# A minibinder against a flavin reductase like domain-containing protein

Target, a flavin reductase like domain-containing protein: MARHPVAVDSLAEPGALFRDAMSALASGVAVITARRADGRPAGLLATSIAAYSAAPASIMVSVAHASRSHPVLVEHAELFGVHLLARDQEEAARVFAGRSDDKYAELDWEWDGEVPRLAGVVSYLRCARSAVFDHYDHSVLIGDVLDGRHAGGEPLLWVRRRMDWRLSPEG

Starting binder, 82 residues: MRTYTREELEAMTADGLYQAGFDLLAANGPDINSSAMEIVMAWYYEDYAEAIGDDTPFDPDDADQLVDLYMYALEEIEEADR

Computed backbone of the complex, before any changes:
Amino acid sequence: MARHPVAVDSLAEPGALFRDAMSALASGVAVITARRADGRPAGLLATSIAAYSAAPASIMVSVAHASRSHPVLVEHAELFGVHLLARDQEEAARVFAGRSDDKYAELDWEWDGEVPRLAGVVSYLRCARSAVFDHYDHSVLIGDVLDGRHAGGEPLLWVRRRMDWRLSPEG
Amino acid sequence: MRTYTREELEAMTADGLYQAGFDLLAANGPDINSSAMEIVMAWYYEDYAEAIGDDTPFDPDDADQLVDLYMYALEEIEEADR
């Protein structure tokens, strides 16, 4: 007669637990854009975009201190763009995650005043930096939504460490 | 800014290896934050795996994969900088 003792739960290490839990949290994939001091466009790949307040309409995003875009977003640029990428824009996301010195050369984009605007996205929000909070190795950037364009369409998703999902409601 | 040898990496915990990879990638090209780090690491690992004829999925808790990812990314960075 085999008896399976109830396994004593060994808690996962906080880091591993965190990574597993966050992999289950479905998110959109965003690119945050701004103009650098030298006039060239900057861009940051992020999945940390969230709504902040409704009044005023505002968003938040975390930005690592180590990011080359950090001083642009938290000190230099007063305006930035938020781009929720479309399902067919995984290649554009790879450009921002890559090492190219000229990430914008192969993208369809234009200046929206001081803000680089990417074409083909689900949503574009032009934001004013309104607050910055530092903690640990990141800053939380708050942006007030000034204007933008919501085209709709299928979003690029990140969940369970995959991005090749197709969104389909039941029924 | 400091890079590590394979021997130094193999002495680290999985959390330490993850952070070493994060710091390497953040300093050397990608503009990312912790929330997007797994995307970038997965893409680097996929490129490495494809190069060696392997299709094992990226697992950010696999210490051996994290060492291989770091060494691959470092070689890519050093080759590009030559």

The binder's loop at positions 29–33 lay along target residues G43 to A46, and the following helix reached target H138, W158, R161, M163 and the helix spanning E90 to A97. Binder D15, Y18, P60 and D61 met another target helix around R19.

All structures and binding effects here were predicted by computation, and none was measured. Each variant added one mutation to the running best, initially the starting design.

## The binder's two contact loops

I32V improved predicted binding and was carried forward. Isoleucine had only grazed target L44, L45, A64 and S67, whereas valine rested against L45. Next door, binder D31 exchanged hydrogen bonds to target S67 and S69 for a salt bridge with R68. The smaller side chain may have let the loop settle more favorably.

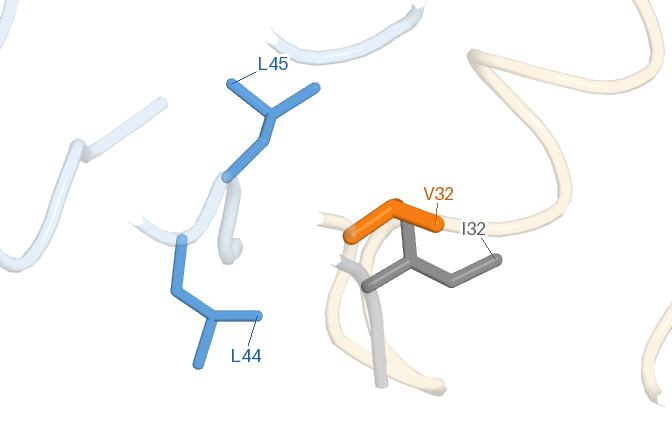
I32V beside target L44 and L45, with the old side chain in gray, the new one in orange and target residues in blue. Only one of the repeated predictions is pictured each time, with dashes for its possible hydrogen bonds; some don't hold up in repeat predictions, and the text doesn't count them.

P60Q greatly reduced predicted binding, so proline stayed. Its ring had lain against target R19 and R161. The variant could not be placed reliably on the target, leaving glutamine's contacts unknown. Proline restricts backbone motion and may have held this second loop in shape.

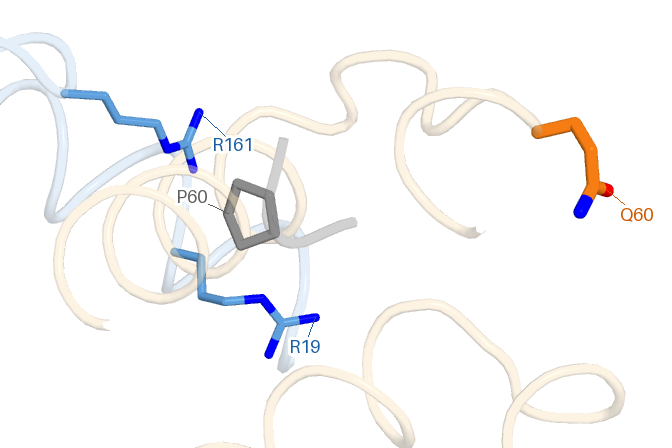
P60Q, overlaid on the earlier design's pose, with target R19 and R161.

N33D was predicted to stabilize the complex and joined the running best. Both residues paired backbones with target L45, touched A46 and hydrogen-bonded to S48. Aspartate gave up contact with target L44 and a bond to the S62 backbone, but gained bonds to the T47 and S48 backbones. Backbone NH groups are good partners for a carboxylate, which could explain the gain.

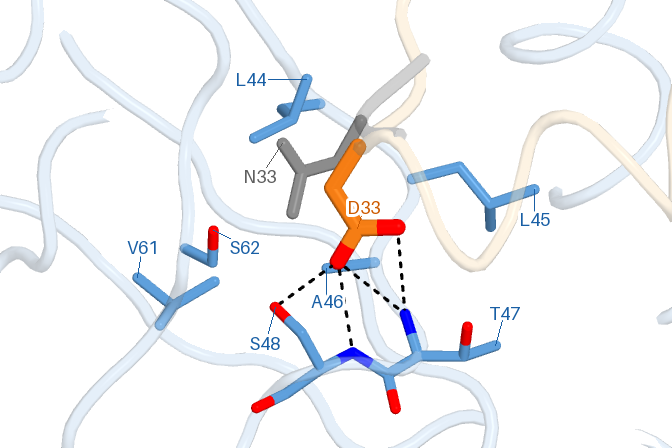
N33D among target L44 to S48, V61 and S62.

With D33H, predicted binding fell sharply, and aspartate was retained. Histidine touched target L44 and S62 and hydrogen-bonded to S48 and S62, but lacked the bonds to the T47 and S48 backbones. Binder G29 lost its bond to target K103, and binder D31 lost its salt bridge with target R68 while changing hydrogen-bond partners. Accommodating the ring probably disturbed the loop.

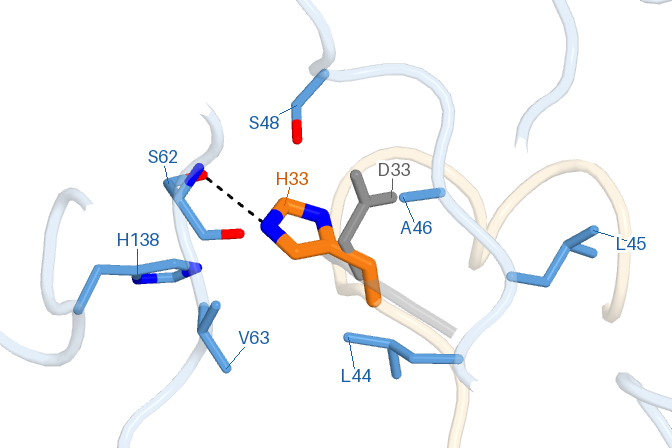
D33H with target L44 to A46, S48, S62, V63 and H138.

## The helix after the central loop

A36T was predicted to destabilize the complex strongly and was dropped. Threonine preserved alanine's contact with target L45 and formed side-chain hydrogen bonds to T47, where alanine had used its backbone. However, binder G29, D31 and V32 lost contacts with target K103, F96 and L45, respectively, although D31 gained others. A branched side chain may have been too bulky here, whatever bonds it offered.

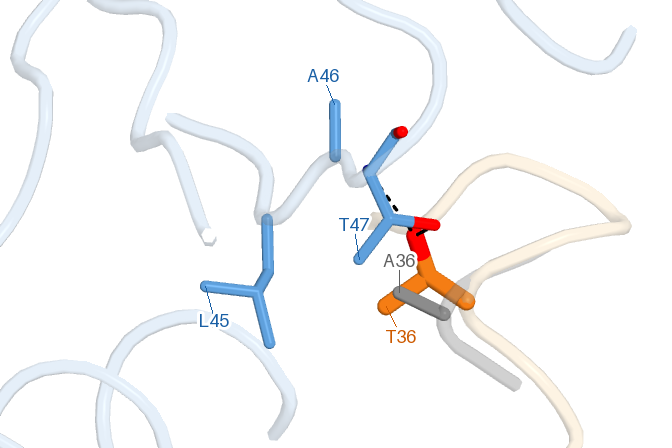
A36T next to target L45, A46 and T47.

E38N reduced predicted binding, leaving the running best as it was. Glutamate had lain against target R161 and formed a salt bridge with it, while the shorter, neutral asparagine merely brushed W158. New packing between binder S35 and target T47 apparently could not replace the charge pair.

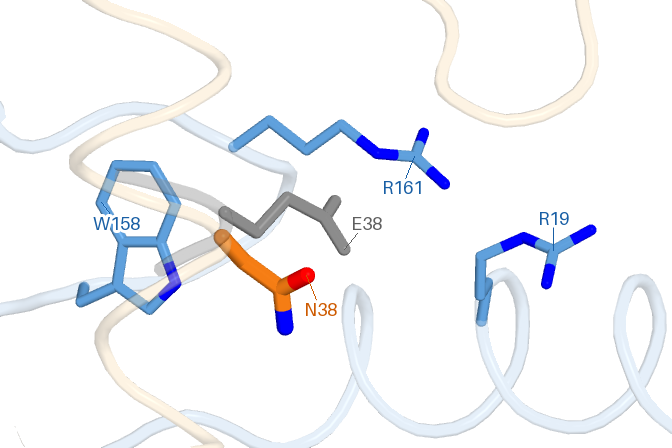
E38N with target R19, W158 and R161.

## The loop facing target R19 and D20

For D61N, predicted binding improved, and the mutation was kept. Aspartate had formed a salt bridge with target R19 but sat close to the negative D20. Asparagine hydrogen-bonded to both and still touched target A16. A neutral amide, able to donate and accept hydrogen bonds, plausibly suited this mixed-charge patch better, even though binder D59 now lay near target D20.

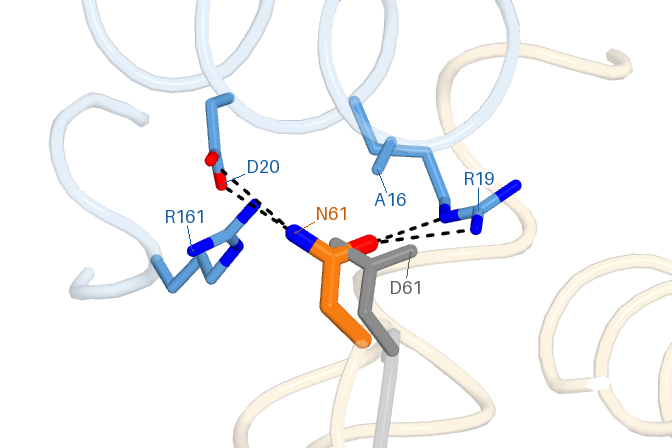
D61N facing target A16, R19, D20 and R161.

## Helix contacts at target H138 and E90 to A97

S34Q was predicted to destabilize the complex and was set aside. Serine had both touched and hydrogen-bonded to target H138. Glutamine kept the contact without the bond, perhaps because its longer side chain put the polar group out of position.

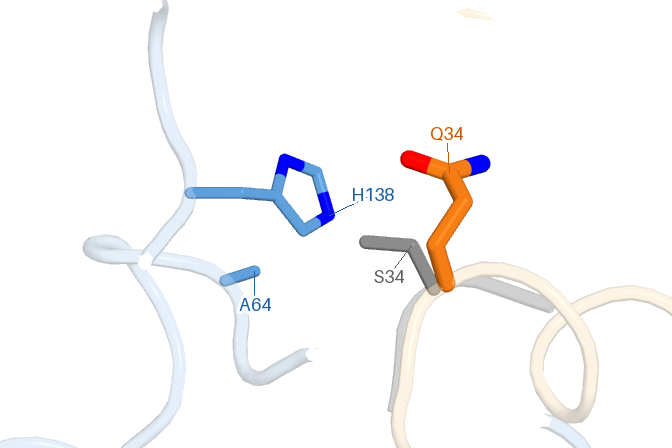
S34Q near target A64 and H138.

W43K lowered predicted binding, so tryptophan remained. Its broad ring had covered target E90, A93, R94, A97 and M163, whereas lysine found no lasting partner. Binder F22 and S35 gained contacts with target A64 and T47, respectively, but these seemingly did not make up for the lost aromatic surface.

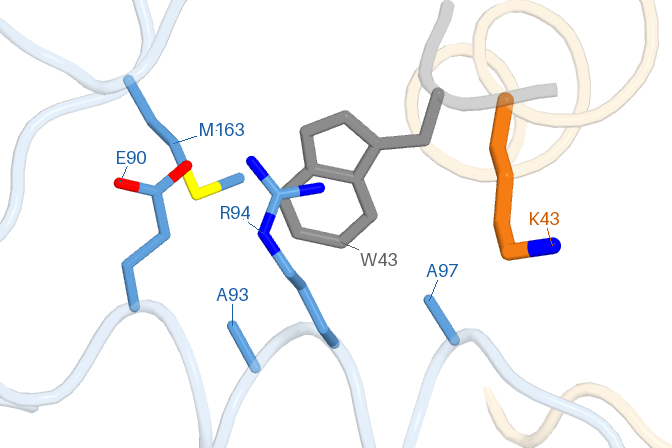
W43K with target E90, A93, R94, A97 and M163.

## The edges of the R19 patch

D15N left predicted binding essentially unchanged and was not adopted. Aspartate's salt bridge with target R19 gave way to hydrogen bonds with target E13 and R19. The two arrangements may have been worth about the same, or this position may have contributed little.

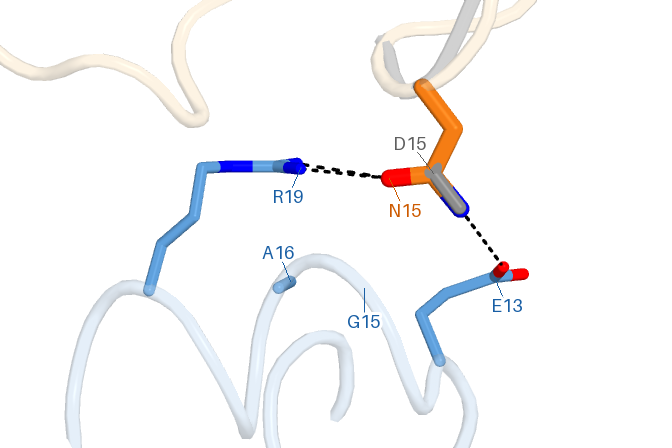
D15N beside target E13, G15, A16 and R19.

D59G reduced predicted binding and was discarded. It removed a negative charge near target D20, and glycine made no persistent contact. The contacts did not explain this result, since relieving repulsion should have helped. One possibility is that glycine made the loop carrying binder P60 and N61 too flexible.

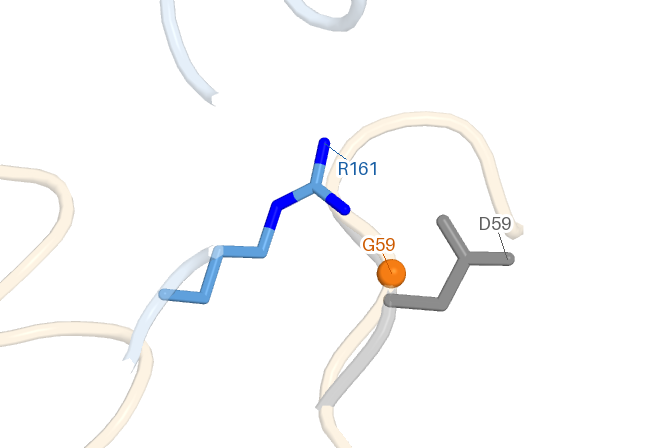
D59G shown with target R161.

## The central loop and its surroundings

D33E was predicted to destabilize the complex, so aspartate stayed. Glutamate kept the backbone pairing with target L45 and the bond to the S48 side chain, and added contacts with L44 and S62. Like asparagine and histidine, it lacked aspartate's bonds to the target T47 and S48 backbones. The series suggested that negative charge and short reach mattered together.

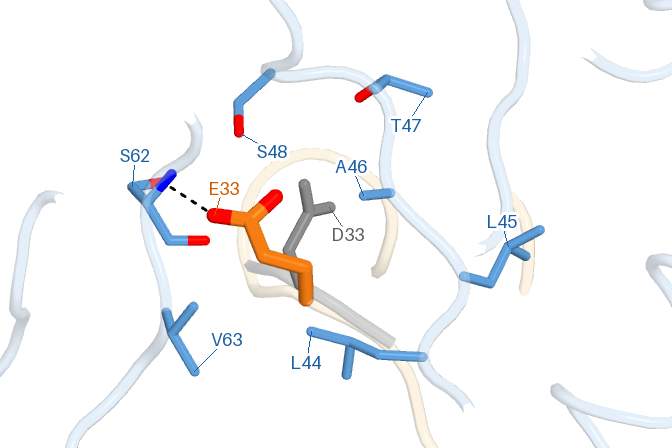
D33E among target L44 to S48, S62 and V63.

G29H improved predicted binding and became part of the running best. Glycine's backbone had hydrogen-bonded to target R68 and K103. Histidine instead bonded to the target A97 backbone and leaned on R99. The loop's other contacts shifted too: binder P30 moved from target A97 to R68, and binder D33 gained contacts with target L44 and A64, while binder D31 and V32 lost those with target F96 and L45. The benefit may have come from the added side chain, the rearrangement or both.

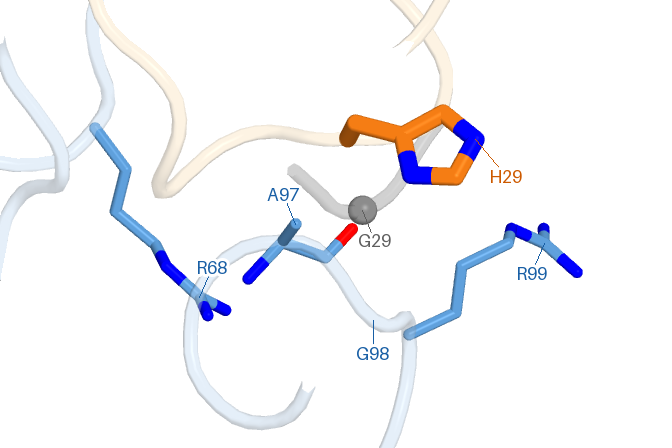
G29H with target R68, A97, G98 and R99.

With D31E, predicted binding was reduced, and the mutation was not kept. Glutamate preserved the backbone bond to target L45 and the salt bridges with R68 and K103, adding another with target R36 and packing against R68. Farther away, binder W43 and D47 gained polar contacts, while binder S35 and P60 lost packing against target T47 and R19, respectively. The contacts gave no clear explanation, though the extra length may have shifted the binder.

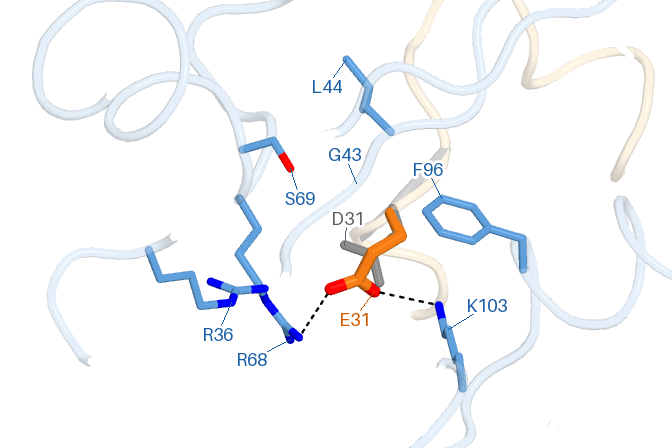
D31E among nearby target residues, including R36, R68 and K103.

## The helix opposite target R19

D15Q made no appreciable difference to predicted binding, and aspartate was retained. Glutamine lost the salt bridge with target R19 and only skimmed target E13 and G15. Together with D15N, this suggested that the salt bridge contributed little.

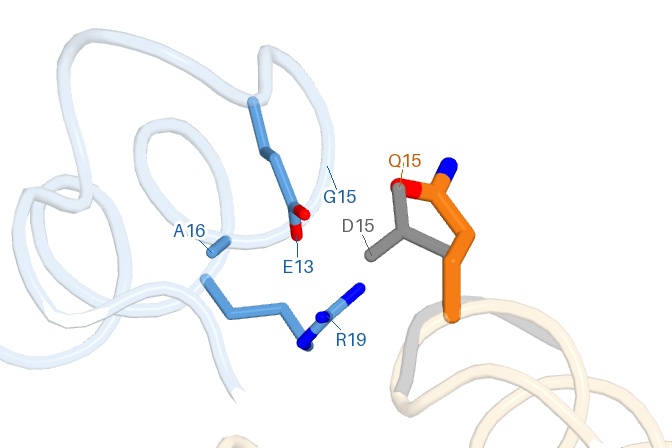
D15Q beside target E13, G15, A16 and R19.

## The whole interface

The best design combined G29H, I32V, N33D and D61N. Its predicted binding was greatly improved over the start, and its interface was modelled with confidence.

Final binder: MRTYTREELEAMTADGLYQAGFDLLAANHPDVDSSAMEIVMAWYYEDYAEAIGDDTPFDPNDADQLVDLYMYALEEIEEADR

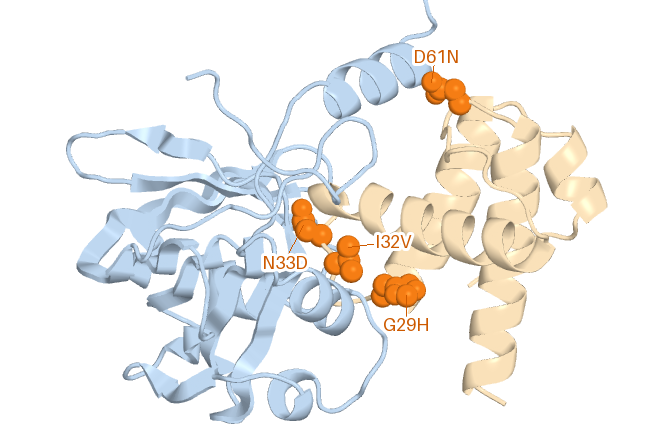
The final complex, with the target in pale blue, the binder in pale orange and side chains that differ from the start as orange spheres.

The predictions favored a binder loop paired with the backbone of target L45, carrying histidine at 29, a compact valine at 32 and short acidic side chains at 31 and 33. Binder D31 paired with target R68 and K103. Binder D33 ended up bonded to the target A64 backbone rather than those of T47 and S48, so the preference for aspartate was clearer than its exact partners.

Along the binder's next helix, the models favored a small hydrogen-bonding residue at 34, alanine at 36, an acid at 38 to meet target R161, and a broad aromatic ring at 43. Near target R19 and D20, they preferred proline at binder position 60 and a neutral amide at 61, while 15 tolerated either amide.

The changes to avoid, by these predictions, were extra bulk at binder positions 31, 33, 34 and 36, loss of the charge at 38 or the ring at 43, and more flexible residues at 59 and 60.